The target was the bacterial large ribosomal subunit protein bL21.

Target sequence: MYAIVEAGGKQHKVEVGQRVLVERIWPEAEAGTQVTFDRVLLVRTDQAVRLGNPTVAGATVKATVLRPLRGEKVIVFKKKRRKQYRRTKGHRQNLFEVRIDAIEA

Starting nanobody, numbered sequentially along the chain: QVQLQESGGGLVQAGGSLRLSCAASGRTISKYIIGWFRQAPGKEREFVTAIGFRGGSTNYADSVKGRFTISRDNAKNTAYLQMNSLKPEDTAVYYCAGSNWYSLGPNGPYDYWGQGTQVTVSS

A model of the two together, with the target as the first chain:
């Protein structure tokens, strides 16, 4: 059994017990917070697939925030006559690592 | 378990205002998402608004946005719904609900419910 959820404009395939990295879509959440994914696009069981239009009505994916994370900065060095200035050109994604606790459809 | 009790309902004329309270007992309200739902006669219960654990985030149904304001006072173990510019279609029983699961959307798993308070808006 798995679901496809939308978080932060990205889709994630999730199964119970899985740890996934998702954008921080729960503003007050911290490590230990119980959260839900409200946008469930698809639920697959052994017997059937329920496809959302655009979401599966009544479906909920429950998870627990394990830890907050930030994505790594992408550091780009520009070479100029053997003298280099370190300039951070990347962006950081604000992420949570979550554990999927339940898929309820 | 947390117990929730609504108060502040009543009869009010269209265009008027009313403030509902949701008092928690048994547990501190700070551990719960608090939502307000309403049910008019012959209709399904509908989502009105929800507020996060510390009040930093809210969500409102489109039908009440700009007219209703949810708030909470965790020190008083109470949440509130300020209802302004009331319309006859706001007539319903209003329920306070609580959830251990962080969800500000209408599909959140609310396990704890008050008994409801009647709001009647006359023309």
């Amino acid at each position: 059994m798995y679901a496809i959820v939308e978080a932060g404009g990205k889709q994630h395939k999730v199964e119970v017990g899985q740890r996934v990295l998702v954008e921080r879509i729960w503003p007050e959440a911290e490590a230990g917070t119980q959260v839900t994914f409200d946008r469930v696009l698809l639920v697959r069981t052994d017997q059937a697939v329920r496809l959302g239009n655009p979401t599966v009505a009544g479906a909920t994916v429950k998870a627990t925030v394990l830890r907050p994370l930030r994505g790594e900065k992408v550091i780009v060095f520009k070479k100029k006559r053997r003298k280099q200035y370190r300039r951070t050109k990347g962006h950081r994604q604000n992420l949570f690592e979550v554990r999927i606790d339940a898929i309820e459809a | 378990q947390v117990q929730l009790q609504e108060s502040g309902g009543g009869l009010v004329q269209a265009g008027g205002s009313l403030r509902l309270s949701c008092a928690a007992s048994g547990r501190t309200i700070s551990k719960y998402i608090i939502g307000w739902f309403r049910q008019a006669p012959g209709k399904e219960r509908e989502f009105v608004t929800a507020i996060g654990f510390r009040g930093g985030s809210t969500n409102y149904a489109d039908s009440v946005k700009g007219r209703f304001t949810i708030s909470r006072d965790n020190a008083k173990n109470t949440a509130y719904l300020q209802m302004n510019s009331l319309k006859p279609e706001d007539t319903a029983v209003y329920y306070c609900a609580g959830s251990n699961w962080y969800s500000l959307g209408p599909n959140g798993p609310y396990d704890y419910w008050g008994q409801g308070t009647q709001v009647t808006v006359s023309s």

All structures and outcomes here were predicted by computer, and none was tested experimentally.

## Design 1: Y102→I

The mutation Y102→I, in the binder's CDR3, came out far behind the starting design in the prediction. The tyrosine had rested against target W26, P27, E28 and V35 and hydrogen-bonded to E28, while its backbone paired with the target strand at Q34 and T36. With isoleucine, the nanobody could not be placed reliably, suggesting that this sequence depended on the ring's packing.

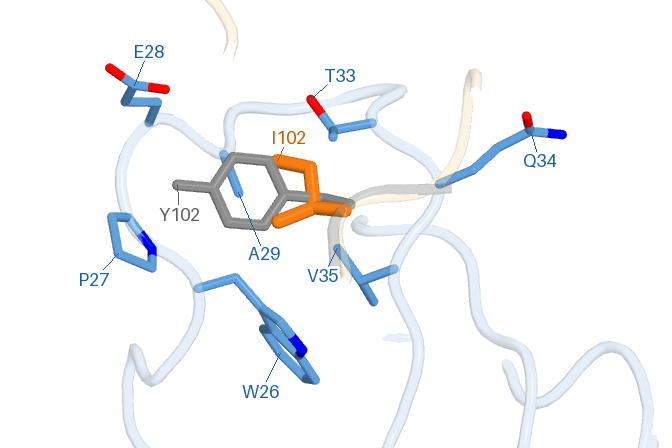
Y102→I, with the old side chain in gray, the new one in orange, and target residues including W26, P27, E28 and V35 in blue. Throughout, dashed lines are the polar contacts of just the one model drawn; the text goes by what most predictions agree on, which may be fewer bonds.

## Design 2: N100→K

N100→K, also in CDR3, came out ahead and became the baseline, the design on which further mutations were made. Both asparagine and lysine only brushed target Q34, so the contacts did not explain the gain.

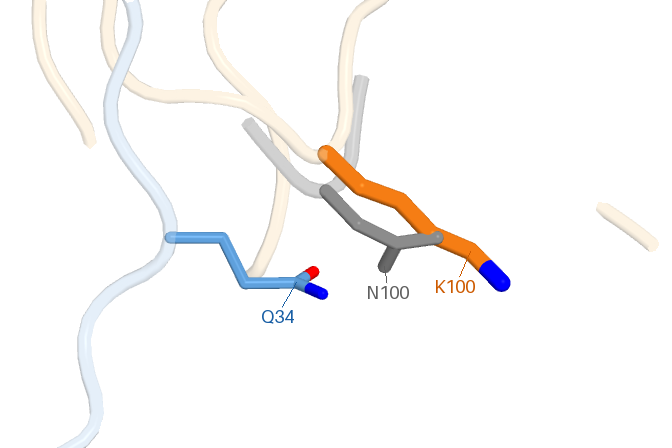
N100→K beside target Q34.

## Design 3: Y102→W/S103→D/L104→F

Y102→W/S103→D/L104→F fell far behind the baseline, with no dependable predicted complex. Binder S103 had hydrogen-bonded to target T36 and D38, and an aspartate there may have been repelled by D38. The larger rings on either side could also have crowded the interface, so no single mutation could be blamed.

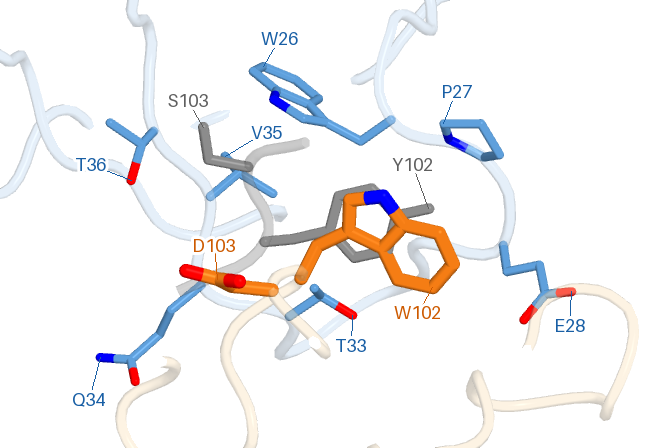
Y102→W and S103→D near target W26, E28, V35 and T36.

## Design 4: Y102→F

Y102→F finished about level with the baseline and was not kept. Phenylalanine preserved the packing and backbone pairing but, lacking a hydroxyl, lost the hydrogen bond to target E28. In the binder's CDR2, S57 gained bonds to E28 while G55 lost its own. The hydroxyl therefore appeared dispensable.

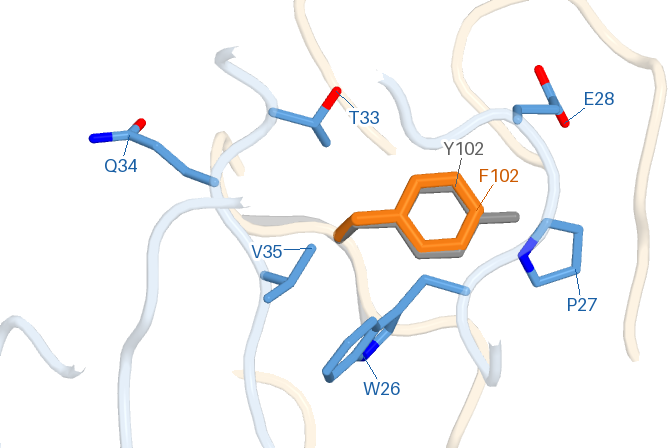
Y102→F among target W26, P27, E28 and V35.

## Design 5: L104→H

The prediction put L104→H, in CDR3, far behind. Leucine had grazed target D38, whereas histidine grazed target I25. The change of neighbor hinted at a shifted loop, but such faint contacts did not account for so large a loss.

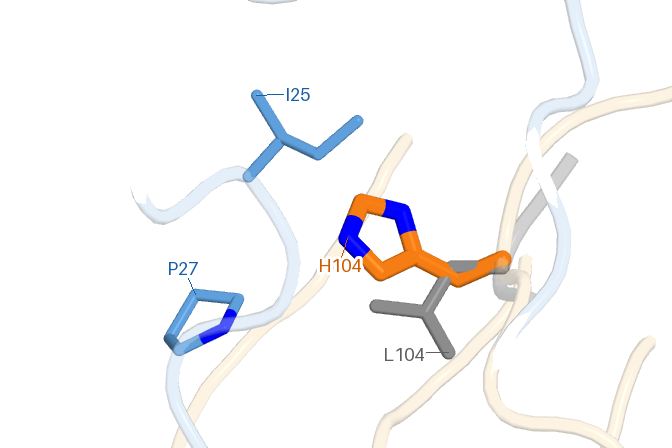
L104→H with target I25 and P27.

## Design 6: G105→L

G105→L came out far behind the baseline. Glycine had scarcely met target D38, and leucine now pressed a nonpolar side chain against that acidic residue. Binder Y102 and S103 lost their hydrogen bonds to target E28 and T36 respectively, and binder S57 came away from target P27. Making room for the side chain probably disturbed the wider fit.

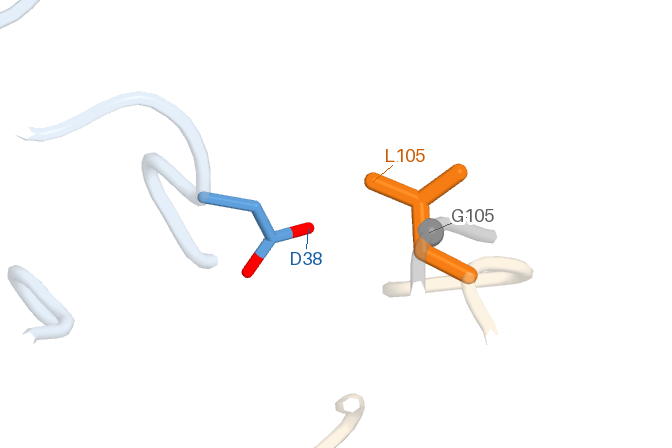
G105→L beside target D38.

## Design 7: I33→S

With I33→S in CDR1, the design moved ahead and became the baseline. Neither residue made lasting contact with the target, so the effect was probably indirect, perhaps letting CDR3 settle differently. Binder S103 now lay against target T36, the backbone of binder L104 bonded to target D38, and binder N107 reached target G58. Some contacts from binder F53, Y102 and P109 were given up in exchange.

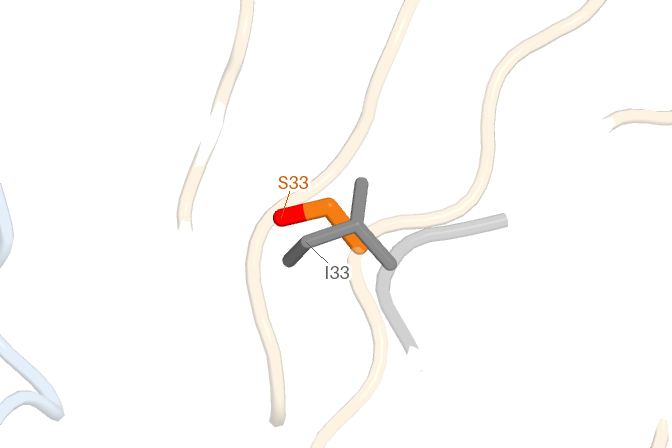
I33→S, with no target residue near enough to be drawn.

## Design 8: S103→V

S103→V landed far behind in the prediction. Serine had hydrogen-bonded to target T36 and D38, while valine, with no hydroxyl, only skimmed T36. The backbone bonds from binder Y102 to target T36 and from binder L104 to target D38 also disappeared. In this sequence, serine seemed to help hold CDR3 along the target strand.

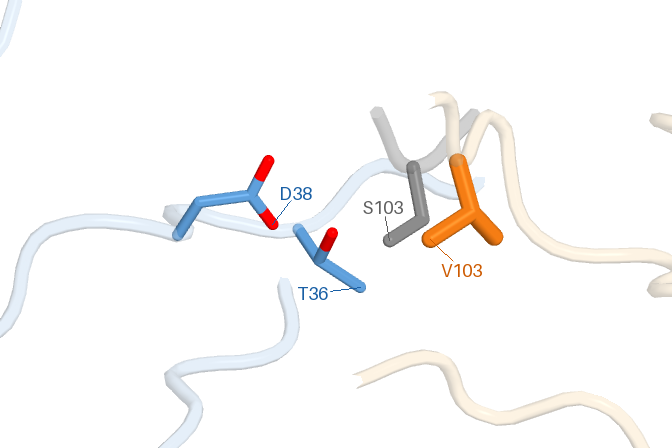
S103→V with target T36 and D38.

## Design 9: R54→W/Y102→A/G105→F

R54→W/Y102→A/G105→F came out far behind, and its placement on the target was uncertain. The mutations removed a positive charge beside target E28, stripped away the side chain covering target W26 and V35, and put a ring where glycine's backbone had bonded to target D38. Each was a plausible cause, but their effects could not be separated.

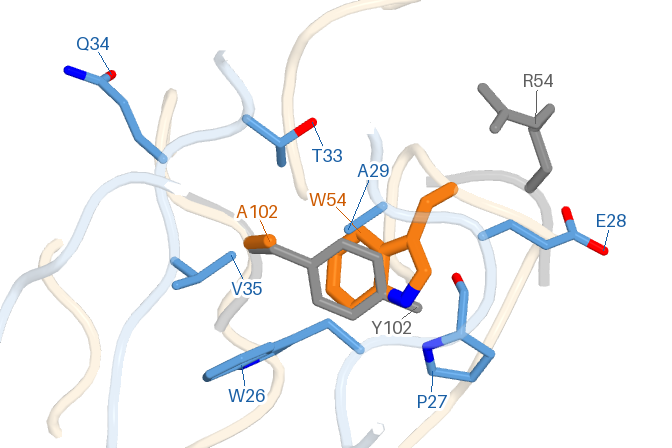
Y102→A and R54→W near target W26, P27, E28 and V35.

## Design 10: W101→Y/Y102→I

W101→Y/Y102→I came out ahead, and both mutations entered the baseline. Binder Y101 covered the same target residues as tryptophan had: Q34, V35, T36 and K62. Binder I102 lost the hydrogen bond to target E28 but kept the strand pairing and packed against target A29 and T33 as well as W26, E28 and V35. In CDR2, F53 and S57 gained bonds to target E28 as R54 and G55 lost backbone bonds to it.

The same isoleucine had fared very poorly in design 1. Its value evidently depended on context, which now included binder Y101, S33 and K100.

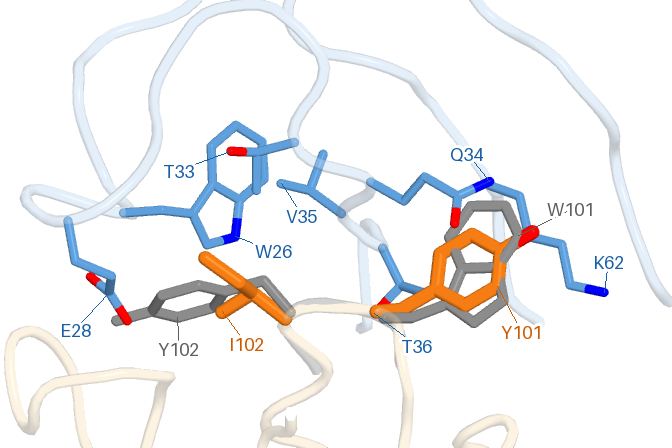
W101→Y/Y102→I against target W26, E28, Q34, V35, T36 and K62.

## Design 11: I102→Y/G108→A

I102→Y/G108→A dropped far behind the baseline. Tyrosine recovered target P27 and the bond to E28 but gave up A29 and T33. Alanine lost glycine's light contacts with target T36, D38 and T60, and binder N107 no longer bonded to the backbone of target A59. The added methyl may have displaced this end of CDR3, although neither mutation was isolated.

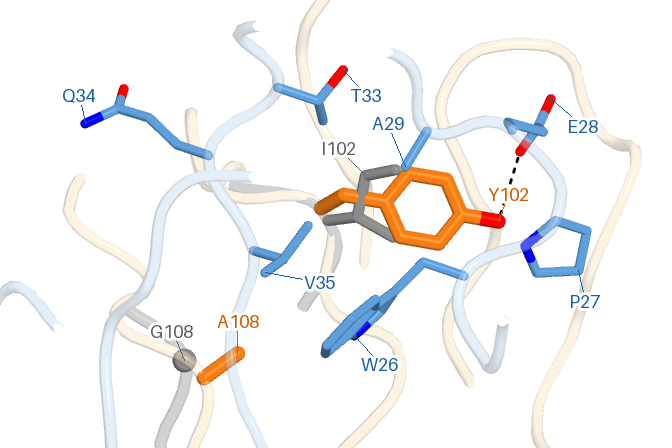
I102→Y/G108→A, with target residues including W26, P27, E28 and V35.

## Design 12: G52→S/G56→Y/S103→V

The prediction placed G52→S/G56→Y/S103→V ahead, making it the baseline. Both CDR2 glycines had made only marginal contact. Now the serine hydrogen-bonded to target E28, and the tyrosine lay against target P27 and E28 while bonding to E28 through its backbone. Binder R54 and G55 regained backbone bonds to that glutamate, although binder F53 lost its contacts.

Hydroxyls and backbone amides suit a carboxylate, and aromatic rings pack well on proline. Binder V103 still packed against target T36, without serine's hydrogen bond. Given design 8, valine may simply have been tolerated, but credit could not be divided among the three.

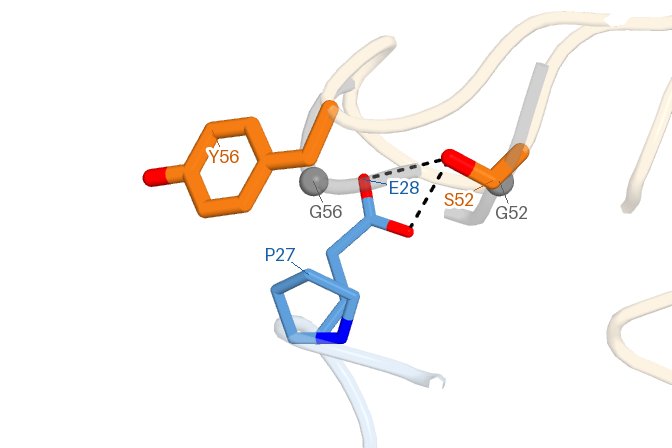
G52→S and G56→Y beside target P27 and E28.

## Design 13: G55→Y/Y101→T/L104→N

G55→Y/Y101→T/L104→N finished far behind and yielded no trustworthy binding arrangement. Threonine was probably too short to replace a ring that had spanned target Q34, V35, T36 and K62. The other mutations altered residues whose backbones had bonded to target E28 and D38, so they may also have contributed.

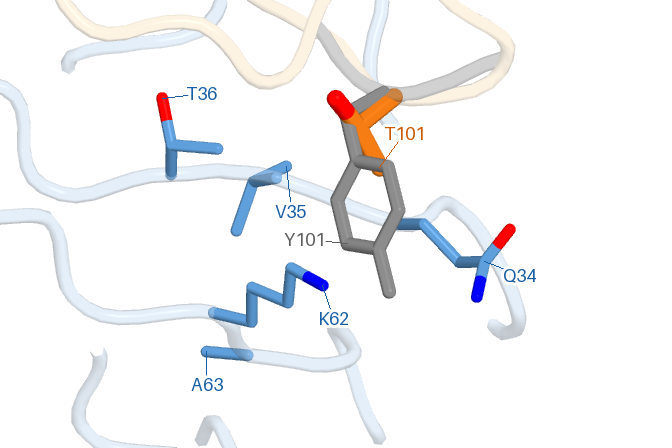
Y101→T laid onto the earlier design's pose, near target Q34, V35, T36, K62 and A63.

## Design 14: G105→D

G105→D left the design far behind in the prediction. Aspartate sat against target D38 in place of glycine's backbone hydrogen bond. Binder L104 also lost its bond to D38, and binder N107 let go of target A59. Like charges may have repelled, but neutral leucine had also done badly here, pointing to a more general lack of room.

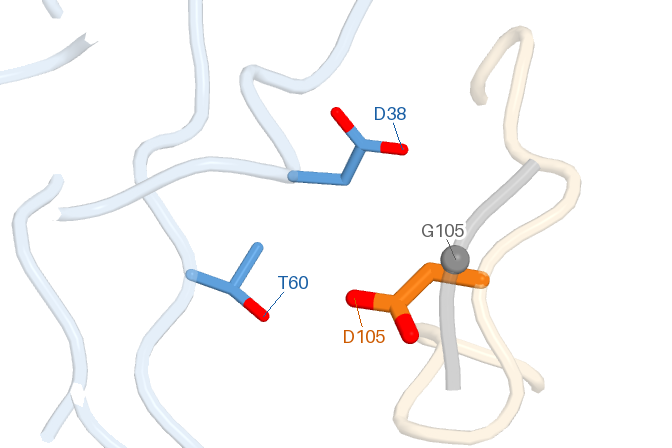
G105→D with target D38 and T60.

## Design 15: S52→L/G105→N

S52→L/G105→N came out far behind. Leucine traded serine's hydrogen bond to target E28 for packing on P27 and E28, while binder Y56 lost P27 and binder G55 lost its bond to E28. Asparagine still bonded to target D38, though no longer through the backbone. New contacts formed elsewhere, yet either larger side chain may have spoiled a close fit.

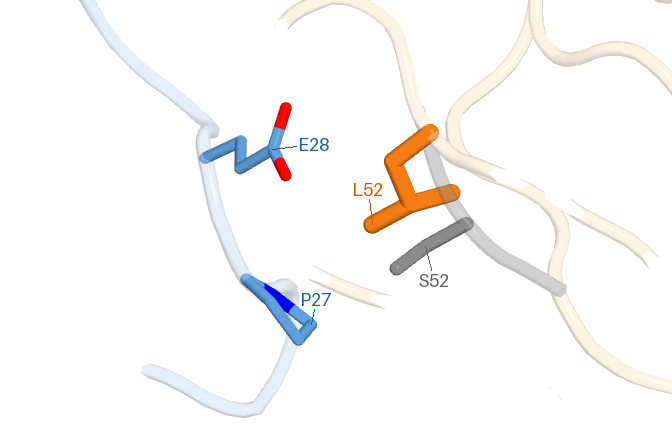
S52→L beside target P27 and E28.

## Design 16: G55→D/G105→E

G55→D/G105→E fell far behind, without a convincing modelled complex. The glycines had offered backbone hydrogen bonds to target E28 and D38 respectively. Each mutation thus brought an acid toward another acid, and repulsion, crowding or lost backbone flexibility could all have mattered.

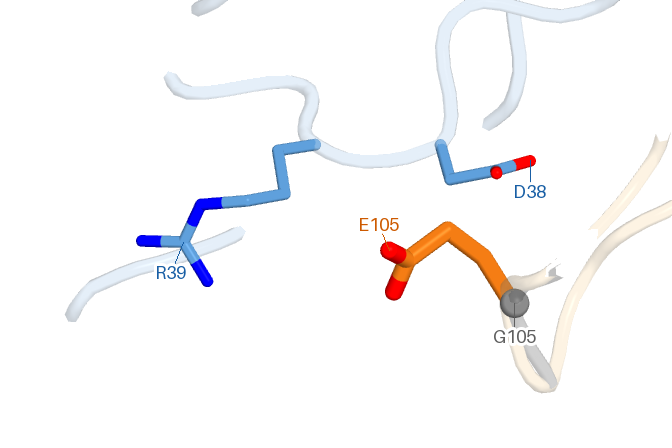
G105→E laid onto the earlier design's pose, near target D38 and R39.

## Design 17: L104→G

L104→G came out behind the baseline, though not drastically. The backbone bond to target D38 gave way to glancing contacts with T36 and D38, and binder V103 stopped packing against target T36. Although leucine had bonded through its backbone, its side chain may have steadied the loop.

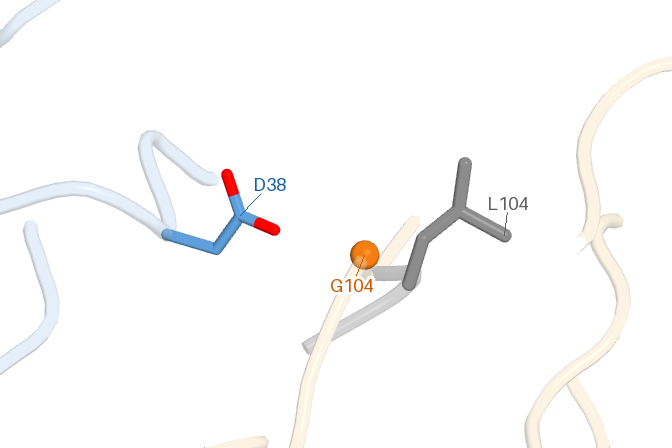
L104→G beside target D38.

## Design 18: I102→L

I102→L ended far behind in the prediction. Leucine kept much of the packing but lost target V35 and the backbone pairing with target T36. Binder Y56, Y101 and L104 also lost interactions. Since the two side chains are isomers, shape was the likely cause: isoleucine branches nearer the backbone and favors an extended strand.

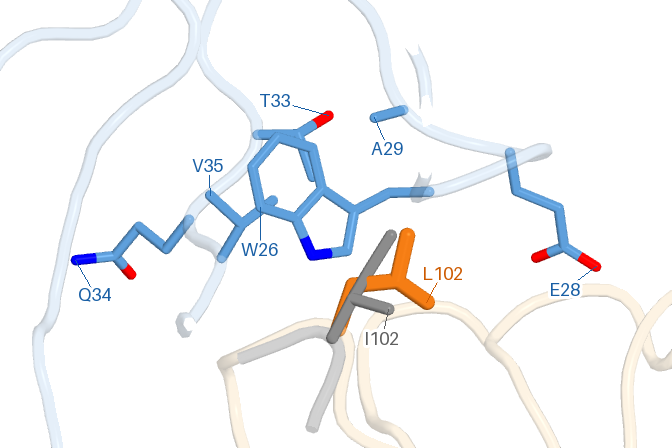
I102→L among target W26, E28, A29, T33, Q34 and V35.

## What the predictions favored

Design 12 was the best overall, far ahead of the start and with a confidently predicted interface. It carried I33→S/G52→S/G56→Y/N100→K/W101→Y/Y102→I/S103→V.

Final sequence: QVQLQESGGGLVQAGGSLRLSCAASGRTISKYSIGWFRQAPGKEREFVTAISFRGYSTNYADSVKGRFTISRDNAKNTAYLQMNSLKPEDTAVYYCAGSKYIVLGPNGPYDYWGQGTQVTVSS

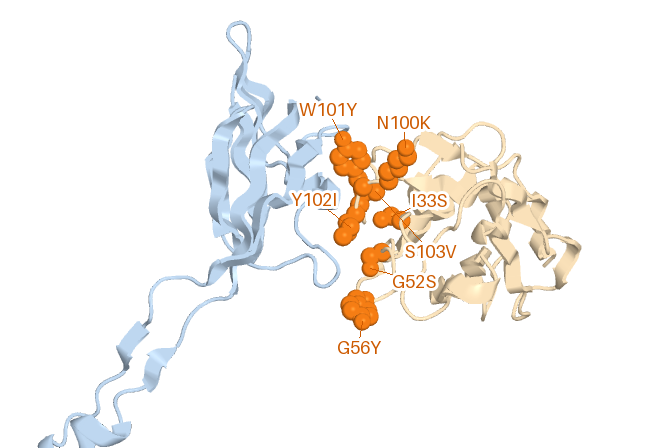
The final complex, with the target in pale blue, the binder in pale orange and the side chains that differ from the start as orange spheres.

The predictions favored a CDR3 that paired its backbone with target Q34 and T36. Binder position 101 suited an aromatic ring reaching across that strand to target K62. Position 102 called for hydrophobic packing against target W26 and V35, supplied by tyrosine or phenylalanine early on and by isoleucine, but not leucine, in the later sequence. Valine at 103 was likewise accepted only alongside other changes. Farther along, binder N107, G108 and P109 lay against target G58, A59, T60 and K62, while binder S33 and K100 helped with little or no direct contact.

The target's acidic residues were best met by neutral hydrogen-bond donors. Target E28 was surrounded by binder S52 and the backbone of binder residues 54 to 56, with the ring of Y56 on target P27. Target D38 engaged the backbone of binder L104 and G105, where leucine and glycine remained the preferred residues. The predictions argued against any side chain at 105, and, on the less certain evidence of combined mutations, against acids facing target E28 or D38 and small residues at binder positions 101 and 102.